Designing an antibody Fv against a Cronobacter immunity protein

A glutamate near the target's C-terminus reaches both chains of the starting antibody, with a valine and an isoleucine offering nonpolar surface nearby. The target is the immunity protein of a contact-dependent growth inhibition system from Cronobacter.

Target sequence: MINFRTTIGSTNVDKEYSKLSPLEQWFESMLDVPFDEFTIEDLCRSVRQKLCINYLLSKVLDVLKEDPMAGENYDGELIAAIAALKATDVESQAEIFQKIKSRINTIDISSVDEELKKDIVTINEIIT

Starting design: VH: QVQLQESGPGLVKPSETLSLTCTVSGFSEDDLHDHWVRQAPGKGLEWLGVINDGGSHKYNTPFTSRLTISVDTSKNQFSLKLSSVTAADTAVYYCARSKLGTFVHWGQGTLVTVSS VL: EIVLTQSPDFQSVTPKEKVTITCRASQSVGFLLHWYQQKPDQSPKLLIKHATELESGIPSRFSGSGSGTDFTLTINSLEAEDAATYYCQQGYEFPRTFGQGTKLEIK

Computed backbone of the complex, before any changes:
């Protein structure tokens, strides 16, 4: 089982829970959740925060294979999170990331808004 | 408005290294990518490679062993080195800058001739 | 790598006529297909981005269509200044590739 505890570990061992920010509280609550059991919302948040990207890209690919428009709060939320990644975030997993690009590029452009179109173009510009 | 200008020797001997610099002037946007493209006389456009401002790069497959693209952000320059050249490398060399997947800015091009 | 095949290679055209140039990709490139014009001794100039979007400053007689593998550049009423070589280019994957070019001449 790969999770945040086995990869990063707790970063707030000596702090009171009530003094943690909402993001820190979320991270502590997720420590023991296996990566393959992440909800769409937790996956999107993890990608936006750039947490364990080298381990999470395979889960990202699996989710996109089922639904390239995956998201909790809106269609394409996961794509939007991926579009914020830099080449250095994904370079250790270039092969998986290329498969992610290929899956995203199957989307029918006539069904997407301008913001999602911009995110797709941005992802295709990431050098791997 | 962005302007690109190639500079470097127009004549290179076979087996030597072709070396070019592209100087970028004018307002520069974030997240642009810098490319080299060439065109042999009477032929089409051939993409050589790309580099971003973080130093990540990709080279076209036939050139991976001979090509180096580098960036010097302090001078607003990026460069091309192509080693072990032959007559087949004679071409007009363009530097170009892409935005959202398109080559929106091009230099004027410089002819490099490989000859004894 | 993705091969882009343009048709025709060459066309001699009468002014005011409609011209159609095609670009076929060896695999789908979605909407990430772009068109450039290159006049003799000049660098290429972007005409159409993302299959259908006219670049700023380009005359409205130019238009682009298509998606996936089949794309078309149209010049609705050819002007003498449109004599040039036209290239398609894909932004779908690295390496970036260009079509072989289509040369237009005025009759």
């Amino acid at each position: 089982m790969i999770n945040f505890r086995t990869t990063i570990g707790s970063t707030n061992v000596d702090k009171e829970y009530s003094k943690l920010s909402p993001l820190e509280q979320w991270f502590e609550s997720m420590l023991d959740v296996p990566f393959d059991e992440f909800t769409i919302e937790d996956l999107c948040r993890s990608v936006r925060q750039k947490l364990c990207i080298n381990y999470l890209l395979s889960k990202v690919l699996d989710v996109l294979k089922e639904d390239p428009m995956a998201g909790e709060n809106y269609d394409g939320e996961l794509i939007a999170a991926i579009a914020a990644l830099k080449a250095t975030d994904v370079e250790s997993q270039a092969e998986i990331f290329q498969k992610i690009k290929s899956r995203i590029n199957t989307i029918d452009i006539s069904s997407v808004d301008e913001e999602l179109k911009k995110d797709i173009v941005t992802i295709n510009e990431i050098i791997t | 408005q962005v302007q690109l200008q190639e500079s470097g020797p127009g004549l290179v001997k076979p087996s030597e290294t072709l070396s070019l610099t592209c100087t970028v002037s004018g307002f520069s946007e974030d997240d642009l990518h810098d490319h080299w493209v060439r065109q042999a006389p009477g032929k089409g456009l051939e993409w050589l490679g790309v580099i971003n401002d973080g130093g990540s790069h990709k080279y076209n497959t036939p050139f991976t062993s001979r090509l180096t693209i580098s960036v010097d952000t302090s001078k607003n320059q990026f460069s091309l080195k192509l080693s072990s050249v032959t007559a087949a490398d004679t071409a007009v060399y363009y530097c170009a800058r892409s935005k959202l997947g398109t080559f929106v800015h091009w230099g004027q091009g410089t002819l490099v001739t490989v000859s004894s | 790598e993705i091969v882009l095949t343009q048709s025709p290679d060459f066309q001699s055209v009468t002014p005011k006529e409609k011209v159609t140039i095609t670009c076929r990709a060896s695999q789908s490139v979605g909407f990430l297909l772009h068109w450039y014009q290159q006049k003799p001794d000049q660098s290429p100039k972007l005409l159409i981005k993302h299959a259908t979007e006219l670049e700023s400053g380009i005359p409205s007689r130019f238009s682009g269509s298509g998606s996936g593998t089949d794309f078309t550049l149209t010049i609705n009423s050819l002007e003498a200044e449109d004599a040039a070589t036209y290239y398609c280019q894909q932004g779908y994957e690295f390496p970036r590739t260009f079509g072989q070019g289509t040369k237009l001449e005025i009759k």

All structures and binding outcomes here are predictions, with no measurements behind them. Residues are numbered sequentially along each chain, not by an antibody scheme. Each design is built on the current lead and compared with it, and its mutations are kept only if it takes over.

1. Problem: Light-chain E53, in CDR-L2, forms a salt bridge with target K117 but lies near the like charge of target E114. If the binder carried E53D, would its predicted binding get stronger? Solution: No, it is predicted to weaken instead. D53 makes no steady target contact, probably because aspartate is one methylene too short to hold the lysine.

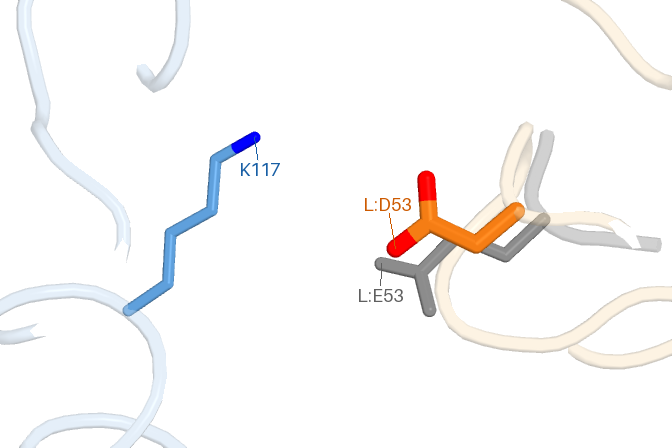
Light-chain E53D is shown with the old side chain in gray, the new one in orange and target K117 in blue. Dashes in these pictures mark polar contacts in a single prediction; the text goes by what most predictions agree on, which may be fewer bonds.

2. Problem: Heavy-chain K58 (CDR-H2) grazes target I127 and T128, while light-chain F31 (CDR-L1) rests against target I109, K117, I120 and V121. Does K58D/F31Y make the modelled association less stable? Solution: Yes, much less stable. The binder cannot be placed reliably. An added hydroxyl may suit the largely nonpolar patch poorly, but the charge reversal could equally be responsible.

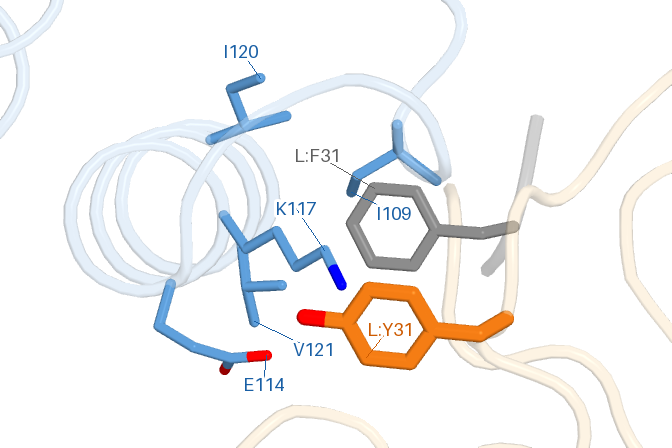
Light-chain F31Y is shown with target I109, E114, K117, I120 and V121.

3. Problem: Light-chain R96, in CDR-L3, hydrogen-bonds to the backbone of target N124 and forms a salt bridge with target E125. Is the R96T variant predicted to be a stronger binder? Solution: No, a far weaker one. Its binding geometry is uncertain. Threonine is short and neutral, so it presumably supplies neither interaction.

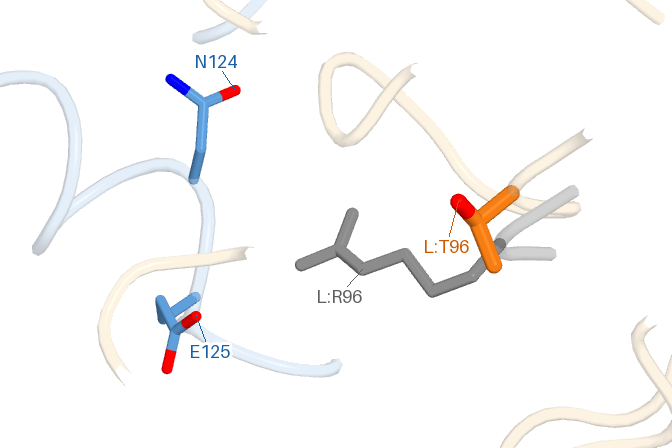
Light-chain R96T appears beside target N124 and E125.

4. Problem: In CDR-H3, the backbone of heavy-chain G101 hydrogen-bonds to target E125, while heavy-chain F103 has no lasting target contact. With G101T/F103I, would binding get stronger? Solution: No, it is predicted to weaken sharply. No dependable complex emerges. Threonine might distort the loop at the glycine, or isoleucine might alter its support, and the two effects cannot be separated.

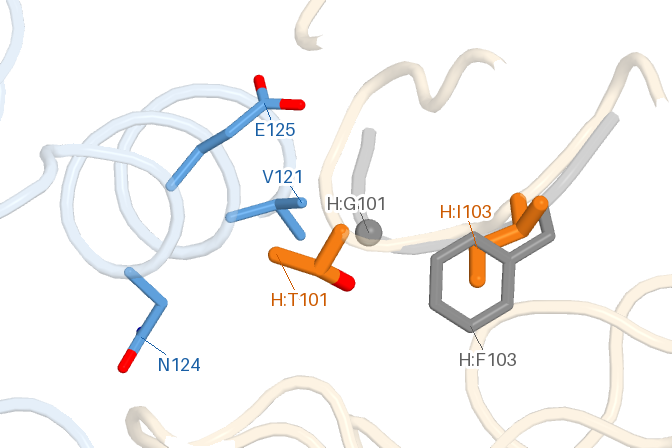
Heavy-chain G101T/F103I is shown with target V121, N124 and E125.

5. Problem: Light-chain H50, in CDR-L2, lies against target V121. Does H50F make the association less stable? Solution: Yes, computed stability falls. Phenylalanine looks a natural partner for valine, but the model cannot position this variant with confidence, so contacts offer no explanation.

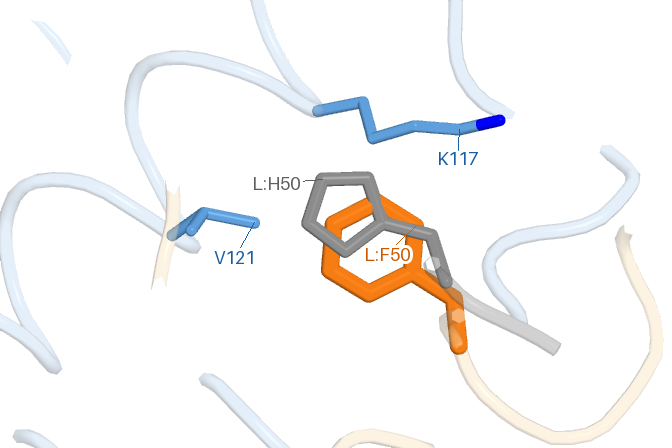
Light-chain H50F appears with target K117 and V121.

6. Problem: Light-chain F94, in CDR-L3, presses against target I127. Is the F94Y variant a stronger binder? Solution: Yes, it is predicted to be stronger, and it becomes the current lead. Y94 keeps the I127 contact, leans on target E125 and hydrogen-bonds to that residue's backbone. Elsewhere, heavy-chain L100 loses contact with target V121, and light-chain R96 loses its salt bridge. Adding a hydroxyl anchor while preserving the ring seems to outweigh those losses.

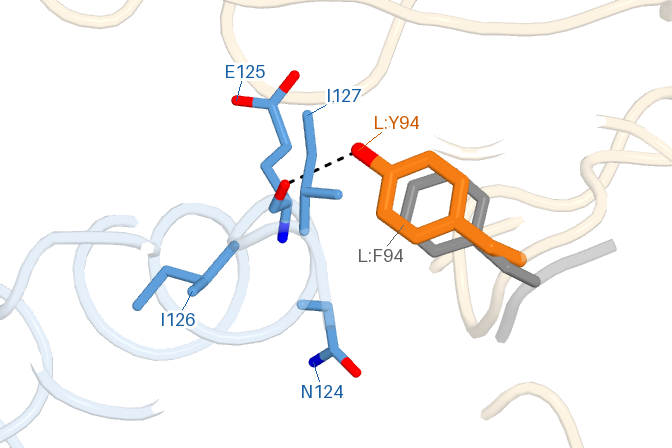
Light-chain F94Y is shown with target N124, E125, I126 and I127.

7. Problem: Heavy-chain G101 bonds through its backbone to target E125. Light-chain Y94 bonds to the E125 backbone and covers E125 and I127. If the binder carried G101P/Y94W, would binding strengthen? Solution: No, it is expected to weaken greatly. P101 touches target V121, while W94 keeps the packing and bonds to the backbone of target I126 instead. Light-chain Y92 gains a hydrogen bond to target S102 and light-chain R96 regains its salt bridge, but heavy-chain S98 loses a hydrogen bond to E125. Proline has no backbone NH and tryptophan no hydroxyl, so lost hydrogen bonding around E125 is a plausible cause, though neither mutation is tested alone.

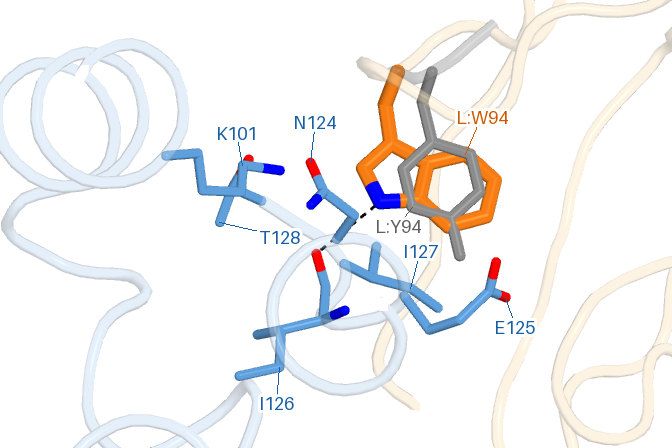
Light-chain Y94W appears with target K101 and N124 through T128.

8. Problem: Light-chain L32 (CDR-L1) contacts target N124, and light-chain Y94 engages target E125 and I127. Does L32K/Y94R make the association less stable? Solution: Yes, far less stable in the prediction. No trustworthy arrangement is found. Together the mutations replace packing surfaces with flexible positive side chains, which may be costly to bury.

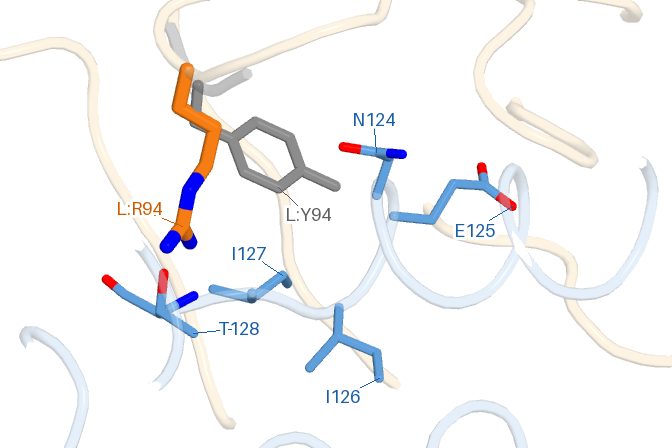
Light-chain Y94R is overlaid on the earlier design's pose, with target N124 through T128.

9. Problem: Light-chain F31 sits on the patch formed by target I109, K117, I120 and V121. Is the F31R variant a stronger binder? Solution: No, it is modelled as much weaker. Its placement is unresolved. Arginine probably fits poorly among nonpolar side chains and beside a lysine of like charge.

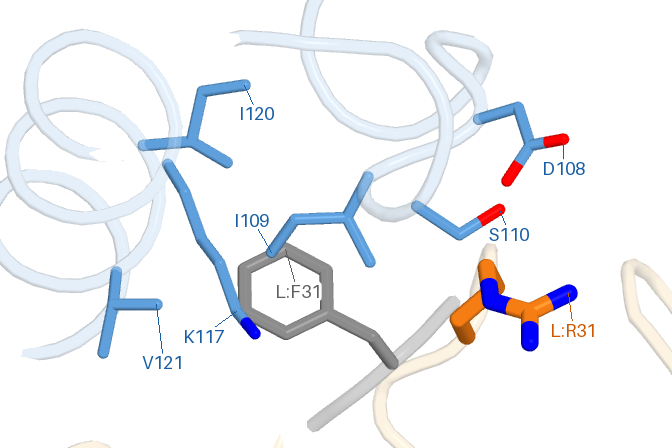
Light-chain F31R is shown with target I109, K117, I120 and V121.

10. Problem: Heavy-chain V50, in CDR-H2, nestles against target I127. Would V50M make binding stronger? Solution: No, predicted binding drops steeply. The model settles on no reliable complex. Methionine is also nonpolar, but its extra length may crowd the space around the isoleucine.

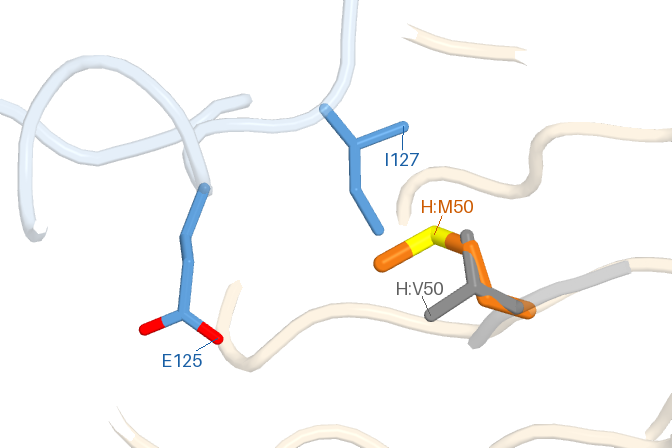
Heavy-chain V50M is overlaid on the earlier design's pose, with target E125 and I127.

11. Problem: Heavy-chain V50A shortens the same side chain that meets target I127. Does it make the association less stable? Solution: Yes, computed stability is far lower. Again the geometry is uncertain. Alanine may leave a gap, and together with the methionine result this suggests that valine's size and branching matter.

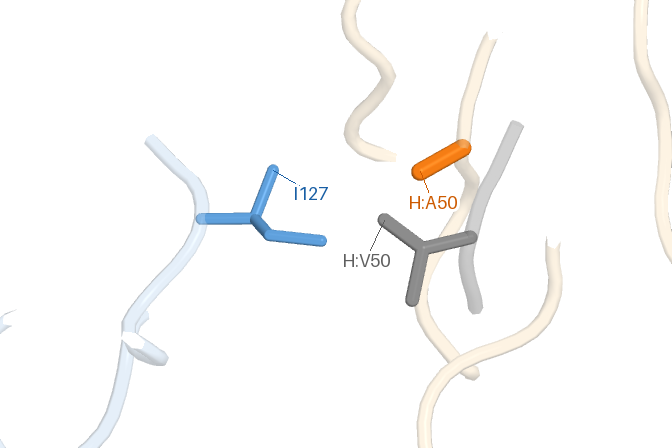
Heavy-chain V50A appears beside target I127.

12. Problem: Heavy-chain H57, in CDR-H2, only brushes target I127. Is the H57M variant a stronger binder? Solution: No, it is predicted to be far weaker. The binder has no well-defined position. So slight a contact does not explain the loss, although an effect on loop shape is possible.

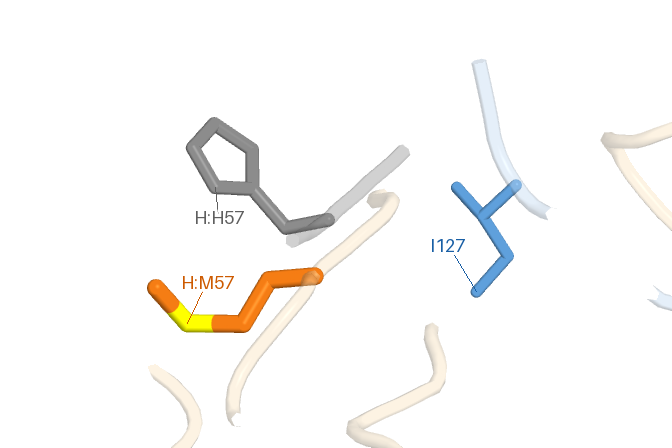
Heavy-chain H57M is shown with target I127.

13. Problem: Light-chain F31 covers target I109, K117, I120 and V121, and its neighbor L32 meets target N124. If the binder carried F31L/L32N, would binding get stronger? Solution: No, it is expected to become much weaker. The new contacts cannot be established. Losing the ring and making its neighbor polar may leave too little nonpolar surface, with each mutation's share unknown.

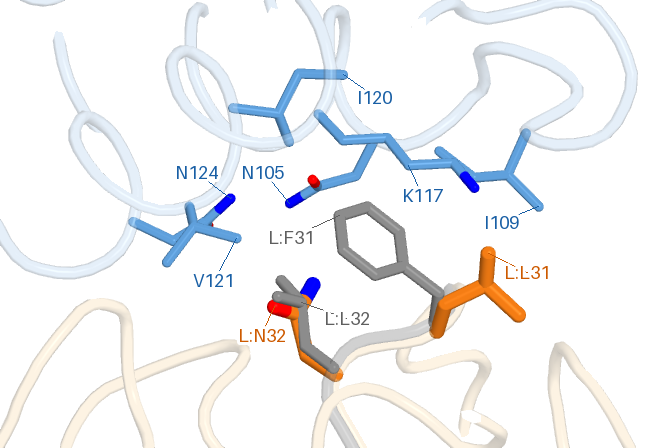
Light-chain F31L/L32N is overlaid on the earlier design's pose, with target N105, I109, K117, I120, V121 and N124.

14. Problem: Heavy-chain S98, in CDR-H3, hydrogen-bonds to target E125. Does S98T make the association less stable? Solution: No, the modelled association becomes more stable, and S98T joins light-chain F94Y in the current lead. T98 makes the same hydrogen bond, so contacts alone do not explain the gain. Its added methyl group may help hold the hydroxyl in place.

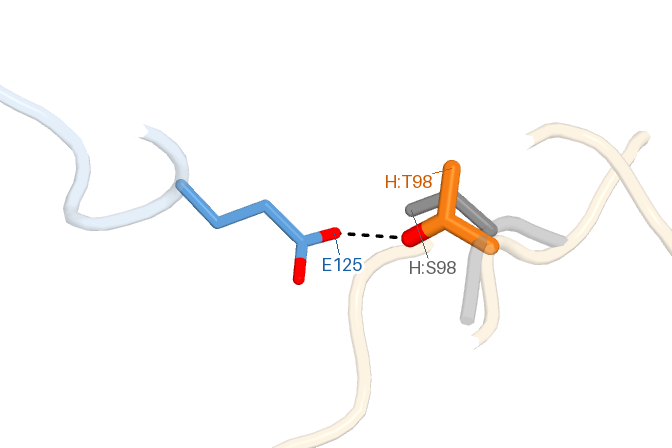
Heavy-chain S98T appears beside target E125.

15. Problem: Heavy-chain H33 (CDR-H1) hydrogen-bonds to the backbone of target E125 and lies against E125 and I127. Light-chain Y92 (CDR-L3) touches target N105. Is the H33Y/Y92I variant a stronger binder? Solution: Yes, it is predicted to be stronger, and both mutations enter the current lead. Y33 keeps the packing without the hydrogen bond, and I92 still meets N105. A closer fit at either position could account for the gain.

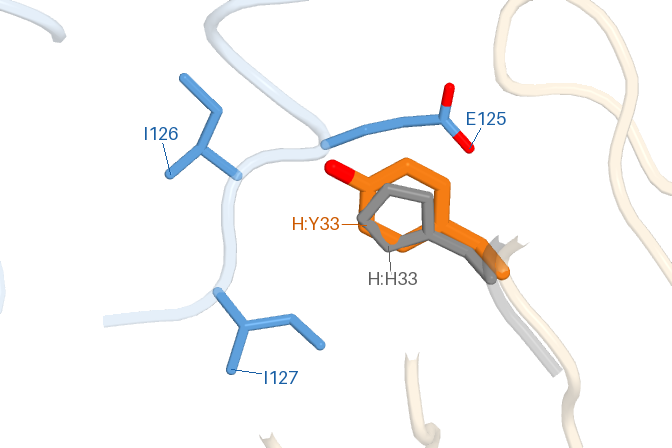
Heavy-chain H33Y is shown with target E125, I126 and I127.

Design 15 is the best overall, carrying heavy-chain H33Y/S98T and light-chain Y92I/F94Y. It is predicted to bind far better than the starting design, with a confidently modelled interface.

Final design: VH: QVQLQESGPGLVKPSETLSLTCTVSGFSEDDLYDHWVRQAPGKGLEWLGVINDGGSHKYNTPFTSRLTISVDTSKNQFSLKLSSVTAADTAVYYCARTKLGTFVHWGQGTLVTVSS VL: EIVLTQSPDFQSVTPKEKVTITCRASQSVGFLLHWYQQKPDQSPKLLIKHATELESGIPSRFSGSGSGTDFTLTINSLEAEDAATYYCQQGIEYPRTFGQGTKLEIK

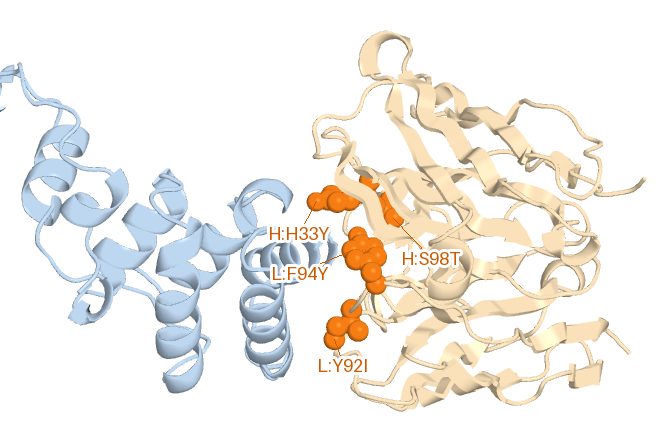
The whole final complex shows the target in pale blue, the binder in pale orange and side chains that differ from the start as orange spheres.

The predictions favor a binder that surrounds target E125 with hydrogen bonds, from hydroxyls at heavy-chain T98 and light-chain Y94 and from the backbone of heavy-chain G101. The long light-chain R96 adds a bond to the backbone of target N124. Its original salt bridge is absent from the final model, as is that of light-chain E53, so neither appears essential.

Around target I127, the models favor tyrosine rings at heavy-chain 33 and light-chain 94 and valine at heavy-chain 50, supported by heavy-chain N52 and S56. The evidence for Y33 is shared with light-chain I92. The patch around target V121 is best served by light-chain F31, flanked by L32 and H50. Heavy-chain D31 also pairs with target K86, and heavy-chain K58 bonds to the backbone of target T128.

The predictions argue against putting positive charge on that nonpolar patch, resizing heavy-chain V50, shortening light-chain E53 or R96, and giving light-chain H50 or heavy-chain H57 a nonpolar replacement. Both designs that replace heavy-chain G101 also fare poorly, though each carries a second mutation. The favored changes keep existing packing while adjusting shape or adding a well-placed hydroxyl.